Interviewer: This site includes the serine on which acyl carrier proteins typically carry their phosphopantetheine arm. Our target is one of these, from Planctomycetota: MLADVNIEKEVTSIVAEVTELEESEIWEKRDADFFKDLEIDSLLALEILALIEKKFKIQIPEEKLVDITSLNATIEMTKSTIEGK

The starting minibinder is: SVSEEEIFELMEKMRKERKKFAKKLMKGISKKYREELFERLDDIDNAEPRLIKFKYKQAKSEEEKKALLEVIEILHEQALKRIKRKVKKLKKNQ

Predicted structure:
């Protein structure tokens, strides 16, 4: 539970930093599609992935890379990867 | 047909071009900001091959394999534009 809140805060912060948007805006739009609705390109998605891996000291399996589609999808993918350790 | 080796050779070529481009543009920028930019490029350069390898294994047609070359080129151009934008902002602040 506390670990889940930390993951949400850290992932939200990473996405906000990469996109140069406010954390509150990123959180408000947490279900919005990164590519279609937030205009996040493939380069930014790769940067988000790399920062998550460094932050949590994990390696996200390649098949999960397709899940970087919204803030919430990214959070759930990160939780799943951490918990599957 | 497009082989996995040809795709990875293209990625390596473009990775080297991005680093060369960044070094040229960062002349006169402080060491701290140069190191930060190169760290971000290294992060991207380490993640891209994993994505491309996964997509290559999923590709079922020559058209899909050729599309990966386009993805690599698009990511390259996006990276060059991002480097230019970041360096321009840093030079304005010096």
């Amino acid at each position: 539970m506390l670990a889940d809140v930390n993951i949400e805060k850290e992932v939200t912060s990473i996405v906000a930093e990469v996109t140069e948007l406010e954390e509150s805006e990123i959180w408000e739009k947490r279900d919005a599609d990164f590519f279609k609705d937030l205009e996040i390109d493939s380069l930014l998605a790769l940067e988000i992935l790399a920062l998550i891996e460094k932050k949590f000291k994990i390696q996200i399996p390649e098949e999960k890379l397709v899940d970087i589609t919204s803030l919430n999808a990214t959070i759930e993918m990160t939780k799943s990867t951490i918990e599957g350790k | 047909s497009v082989s996995e080796e040809e795709i990875f050779e293209l990625m390596e070529k473009m990775r080297k071009e991005r680093k060369k481009f960044a070094k040229k543009l960062m002349k006169g920028i402080s060491k701290k900001y140069r190191e930060e930019l190169f760290e971000r490029l290294d992060d991207i350069d380490n993640a891209e091959p994993r994505l491309i390898k996964f997509k290559y294994k999923q590709a079922k047609s020559e058209e899909e394999k050729k599309a990966l070359l386009e993805v690599i080129e698009i990511l390259h151009e996006q990276a060059l534009k991002r480097i230019k934008r970041k360096v321009k902002k840093l030079k304005k602040n010096q």

How do they meet?

Designer: The binder's second and third helices cover the target's Ser42, Leu43 and Leu46, a largely greasy patch ringed by charged residues. Every structure and outcome here is computed by a model, and none is measured.

Interviewer: Each trial mutates the best binder so far, the incumbent. True or false: arginine 40 to proline, leucine 51 to tyrosine and phenylalanine 54 to leucine would boost affinity.

Designer: False; predicted affinity drops sharply, and no reliable complex emerges. The binder's Leu51 had rested against the target's Leu46 and Leu65, and its Phe54 against Glu62 and Glu63. Both contacts change shape, while proline may distort the second helix.

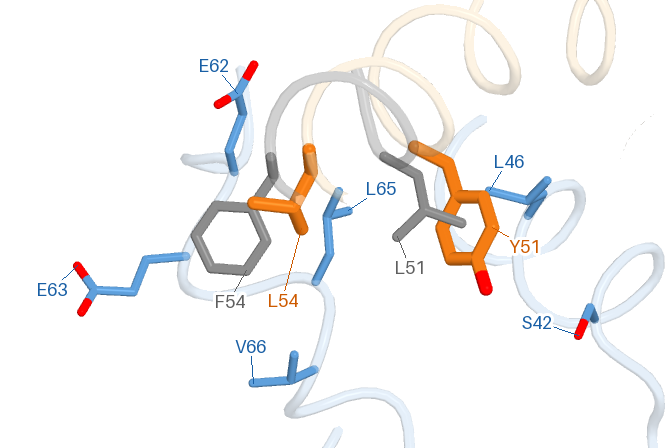
Leucine 51 to tyrosine and phenylalanine 54 to leucine near the target's Leu46, Glu62, Glu63 and Leu65, with old side chains gray, new ones orange and target residues blue. Only one of the repeated predictions is pictured each time, with dashes for its possible hydrogen bonds; the text counts only contacts that most of the models share.

Interviewer: True or false: the glutamate 39 to aspartate variant would outperform the incumbent.

Designer: False, they are predicted to roughly tie. The shorter acid loses the salt bridge to the target's Lys54, while the binder's Asp43 settles against that lysine. The bridge seems dispensable, but the starting design stays.

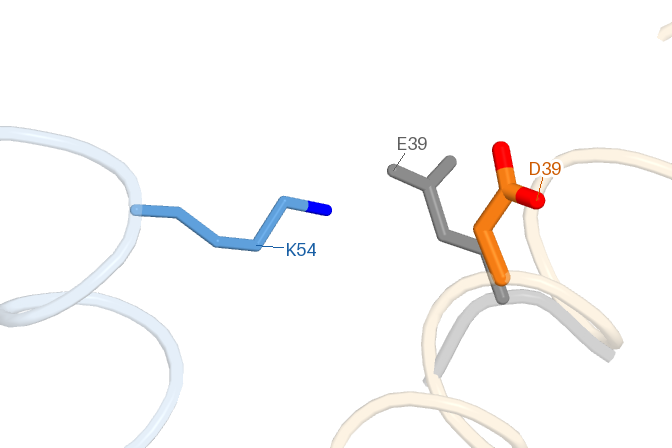
Glutamate 39 to aspartate beside the target's Lys54.

Interviewer: Where do glutamate 48 to glutamine, leucine 51 to phenylalanine and glutamine 78 to valine land relative to the incumbent?

Designer: Below it, in the predictions, with no trustworthy placement. The binder's Gln78 had touched the target's Asp41 and hydrogen-bonded to the Leu43 backbone, which a valine side chain cannot do. The bulkier ring replacing Leu51 could also contribute.

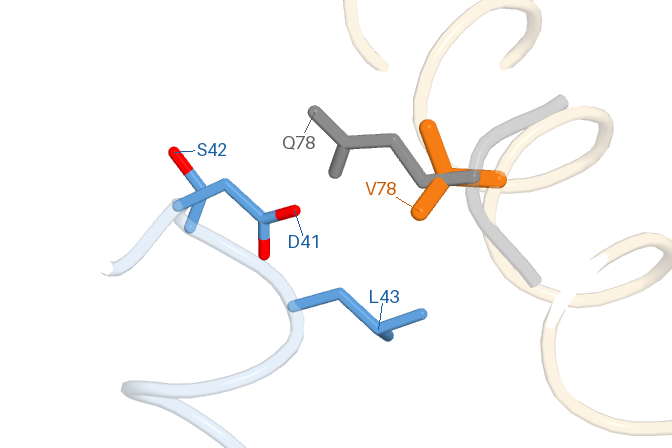
Glutamine 78 to valine by the target's Asp41, Ser42 and Leu43.

Interviewer: What does alanine 47 to valine do to binding?

Designer: It strengthens predicted binding. In the second helix, alanine only grazed the target's Leu46 and Leu49; valine nestles against Leu49, Ala50 and Leu65. Its extra methyl groups probably fill a hydrophobic gap, outweighing the binder's Leu51 losing touch with Leu46. This becomes the incumbent.

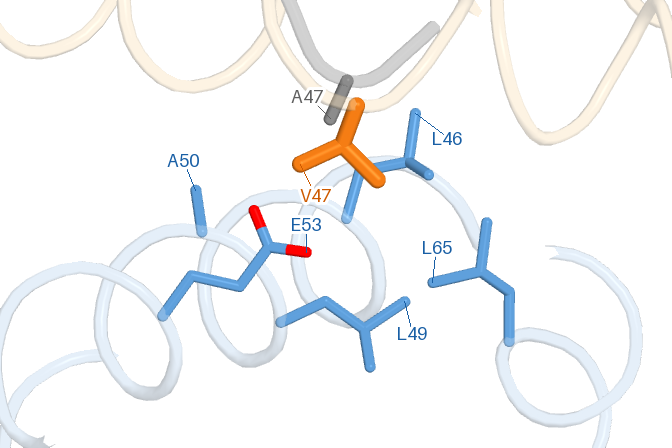
Alanine 47 to valine among the target's Leu46, Leu49, Ala50 and Leu65.

Interviewer: Would I regret ordering phenylalanine 8 to methionine, arginine 18 to isoleucine and valine 71 to glutamate?

Designer: No, modelled binding improves, and all three carry forward. The first two lie away from the target, and the new Glu71 merely brushes its Ser42. The benefit may be indirect: the binder's Arg40 leaves the like-charged target Lys54 and meets the target's Leu51, while its Arg82 hydrogen-bonds to the target's Val18 backbone.

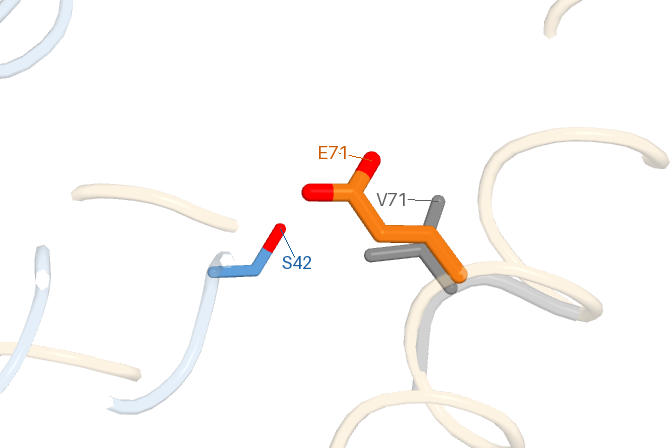
Valine 71 to glutamate near the target's Ser42.

Interviewer: Do glutamate 48 to methionine, phenylalanine 54 to tyrosine and lysine 86 to leucine weaken the interaction?

Designer: No, it is predicted to tighten, giving a new incumbent. Methionine keeps the contact with the target's Leu46, plausibly suiting it better than an acid. Tyrosine stays against Glu62 and Glu63 but releases Val66. The binder's Leu86 has no lasting partner, and its Arg82 trades the backbone bond for a salt bridge to the target's Glu20. The credit can't be divided.

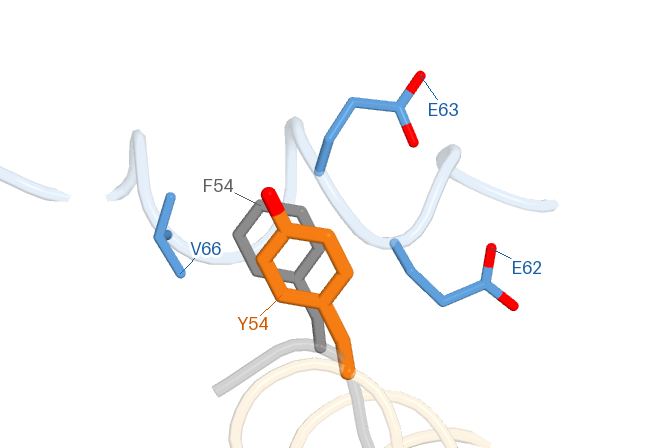
Phenylalanine 54 to tyrosine by the target's Glu62, Glu63 and Val66.

Interviewer: True or false: isoleucine 74 to threonine would raise affinity.

Designer: False; computed affinity goes down. Neither residue holds the target, yet the binder's Ile44 and Ala79 slip off the target's Leu43, and the bridge from Arg82 to Glu20 disappears. Perhaps isoleucine supports the third helix's position better than a smaller, polar residue.

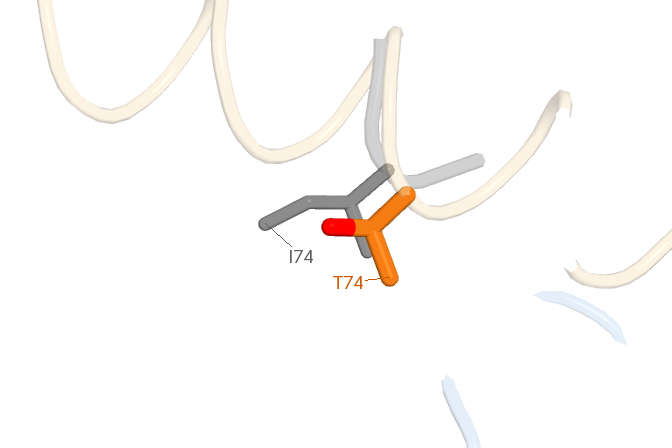
Isoleucine 74 to threonine, with no target residue near enough to draw.

Interviewer: True or false: arginine 40 to leucine, alanine 67 to glycine and lysine 89 to arginine would beat the incumbent.

Designer: False, that variant is expected to underperform. The binder's Arg40 had bridged to the target's Glu17 and Glu47; uncharged leucine only leans on Glu47. Arg89 keeps the bridge to the target's Glu20. Glycine, outside the interface, might loosen the third helix.

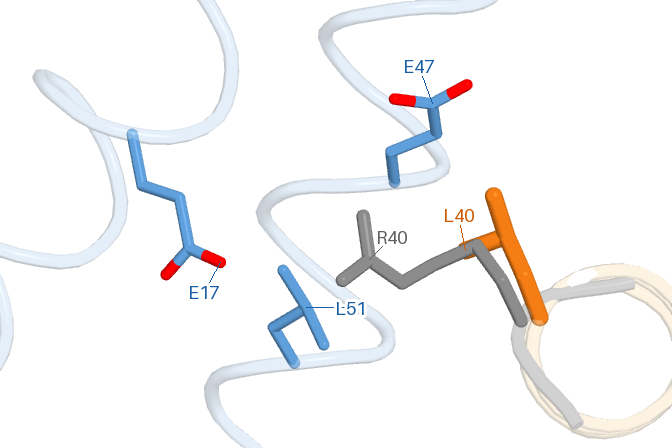
Arginine 40 to leucine near the target's Glu17, Glu47 and Leu51.

Interviewer: Where does a variant with valine 47 to alanine, leucine 69 to phenylalanine and arginine 82 to glutamine land?

Designer: Far below the incumbent, the model says, with no dependable docking. Alanine undoes the earlier hydrophobic gain. The binder's Arg82 had lain along the target's Leu43 and Leu44 while bridging to Glu20 and Glu47, and glutamine lacks that charge. The binder's Leu69 had no steady partner.

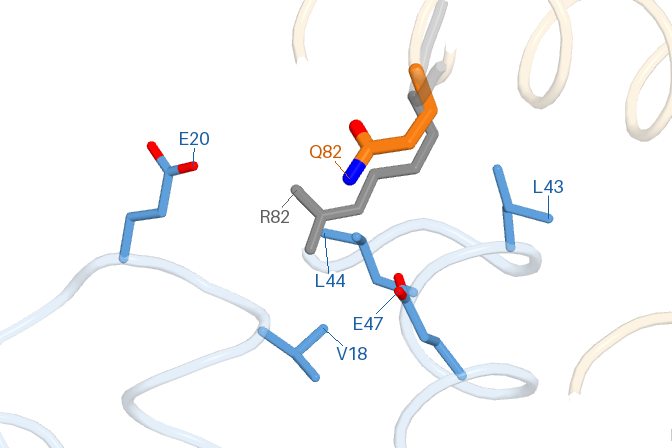
Arginine 82 to glutamine near the target's Glu20, Leu43, Leu44 and Glu47.

Interviewer: What do tyrosine 54 to phenylalanine, leucine 75 to serine and arginine 82 to proline do?

Designer: They greatly weaken predicted binding, leaving the arrangement uncertain. The binder's Leu75 had covered the target's Ser42, Leu43 and Leu46, a job for which serine is small and polar. Proline removes Arg82's salt bridges and may kink the third helix. Phenylalanine, tolerated earlier, is a less likely culprit.

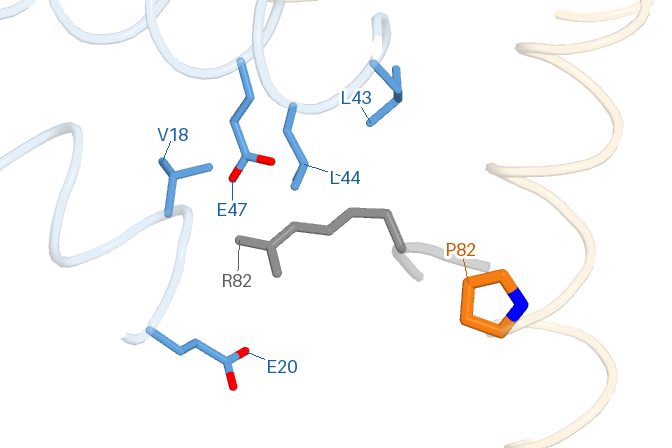
Arginine 82 to proline, overlaid on the incumbent's pose, near the target's Glu20, Leu43 and Glu47.

Interviewer: Is tyrosine 54 to histidine something I'd regret ordering?

Designer: Not really; predicted binding is about unchanged. Histidine lies against the target's Glu62 and Glu63 as tyrosine did, suggesting that either flat ring serves. The incumbent keeps tyrosine.

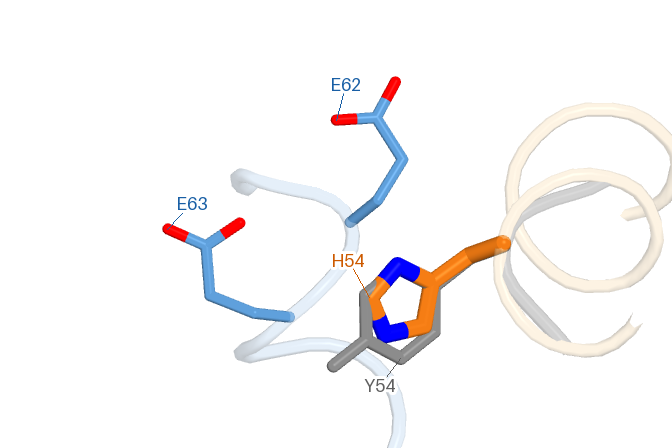
Tyrosine 54 to histidine against the target's Glu62 and Glu63.

Interviewer: Do valine 47 to lysine, arginine 50 to lysine and tyrosine 54 to lysine weaken the interaction?

Designer: Yes, severely in the model, which finds no convincing fit. Lysine brings charge to Val47's greasy niche and removes Tyr54's ring. The binder's Arg50 had bridged to the target's Glu53 and Glu62 and hydrogen-bonded to the Ile60 backbone, a network lysine may struggle to span.

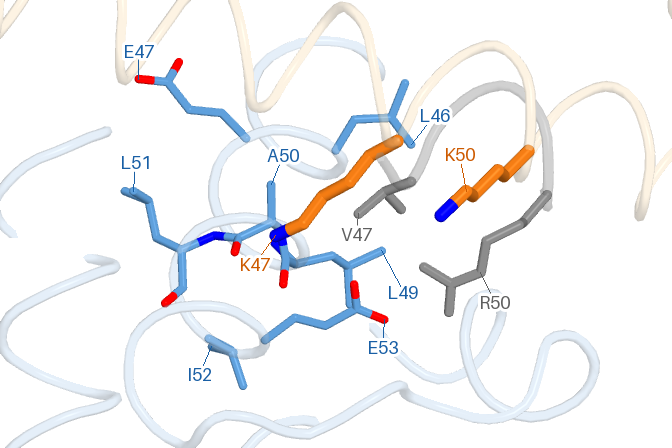
Valine 47 to lysine and arginine 50 to lysine, overlaid on the incumbent's pose, near the target's Leu49, Ala50 and Glu53.

Interviewer: True or false: isoleucine 44 to arginine, leucine 51 to asparagine and arginine 82 to glutamine would boost affinity.

Designer: False; predicted affinity falls. The new Arg44 gains a salt bridge to the target's Glu47, but Gln82 swaps its bridges to Glu20 and Glu47 for a hydrogen bond to the latter. Asn51 sets a polar amide against the target's Leu46 and Leu65, probably a poor match.

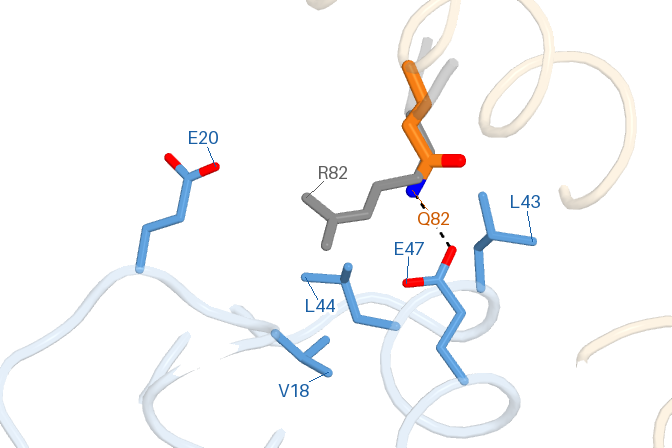
Arginine 82 to glutamine beside the target's Glu20, Leu43 and Glu47.

Interviewer: True or false: arginine 40 to lysine, leucine 51 to isoleucine and tyrosine 54 to leucine would outperform the incumbent.

Designer: False, they are predicted to do far worse. Lys40 keeps the charge but loses hold of the target's Glu17 and Glu47, and the binder's Leu54 retains only Glu62. Ile51 adds contacts with the target's Leu46 and Leu49, but the binder's Val47 loses Leu65, so extra contact need not mean better fit.

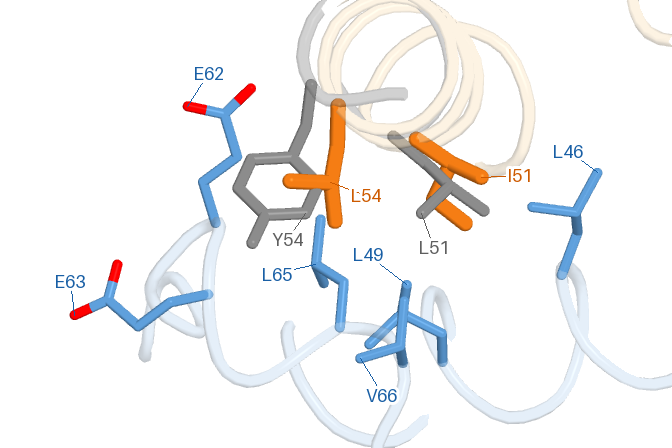
Leucine 51 to isoleucine and tyrosine 54 to leucine near the target's Leu46, Leu49, Glu62 and Leu65.

Interviewer: Where do asparagine 46 to serine, arginine 50 to phenylalanine and lysine 89 to leucine land?

Designer: Far below the incumbent in predicted binding, with no credible complex. The binder's Asn46 only skimmed the target's Glu53. The likelier trouble is losing positive charges that faced the target's acids: Arg50 at Glu53 and Glu62, and Lys89 at Glu20.

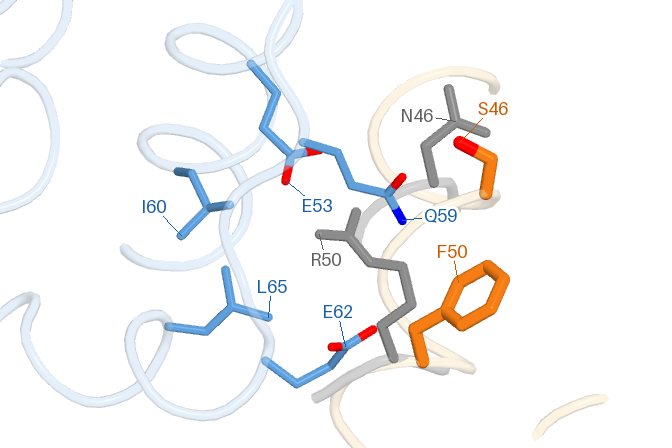
Arginine 50 to phenylalanine and asparagine 46 to serine, overlaid on the incumbent's pose, near the target's Glu53, Ile60 and Glu62.

Interviewer: What do glutamate 35 to lysine, leucine 41 to valine and lysine 89 to arginine do?

Designer: They weaken computed binding. Arg89 preserves the bridge to the target's Glu20, and the other two make no steady contact. The binder's Glu39 loses the target's Lys54, but that was tolerated before, so the contacts don't explain this result.

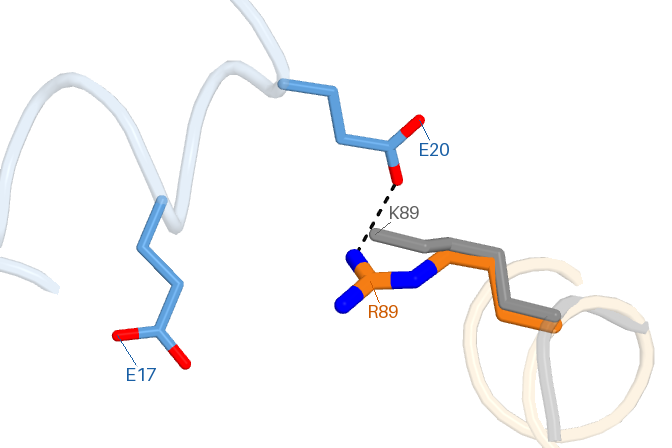
Lysine 89 to arginine near the target's Glu17 and Glu20.

Interviewer: Would I regret arginine 40 to tryptophan, arginine 50 to methionine and arginine 82 to leucine?

Designer: Probably; predicted binding gets much worse, and the binder's position is unresolved. These arginines had paired with the target's Glu17, Glu20, Glu47, Glu53 and Glu62. Hydrophobic replacements cannot form those bridges, though no single loss is isolated.

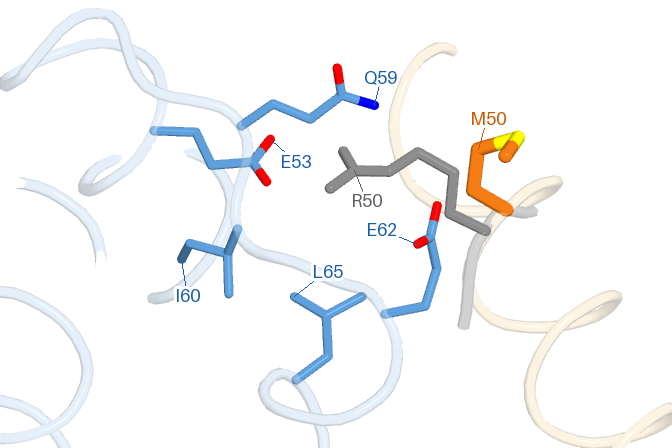
Arginine 50 to methionine, overlaid on the incumbent's pose, near the target's Glu53, Ile60 and Glu62.

Interviewer: Which design is best overall?

Designer: The sixth trial's, with a confidently modelled interface and far better predicted binding than the start. It carries Met8, Ile18, Val47, Met48, Tyr54, Glu71 and Leu86: SVSEEEIMELMEKMRKEIKKFAKKLMKGISKKYREELFERLDDIDNVMPRLIKYKYKQAKSEEEKKALLEEIEILHEQALKRIKRLVKKLKKNQ

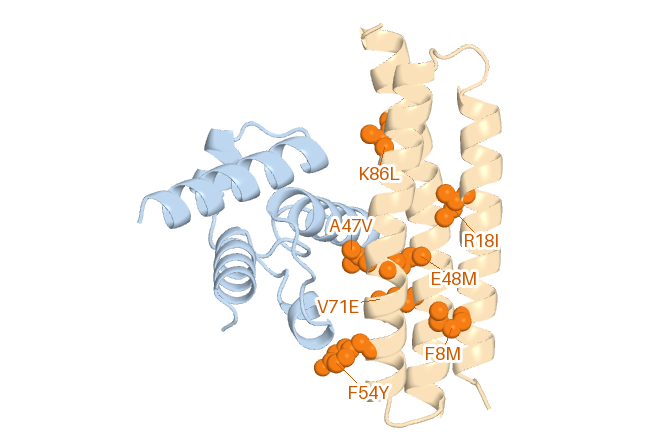
The final complex, with the target pale blue, the binder pale orange and side chains that differ from the start as orange spheres.

Interviewer: So what does this target want from a binder?

Designer: The predictions favor a hydrophobic center with a mostly positive rim. The binder's Val47, the only gain from a lone mutation, sits against the target's Leu49, Ala50 and Leu65. The binder's Ile44, Met48, Leu51, Leu75 and Ala79 cover the target's Leu43, Leu46 and Leu65, while its Gln78 bonds to the backbone. Binder position 54 suits a ring, whether tyrosine or histidine.

Around the rim, they favor the binder's Arg40, Arg50 and Arg82 facing the target's glutamates, with Arg85 and Lys89 at Glu20. They disfavor replacing those first three arginines, putting polar residues in the greasy center or introducing helical prolines, although that evidence comes from combined mutations. Keeping the binder's Ile74 is favored too, even though it has no steady contact with the target.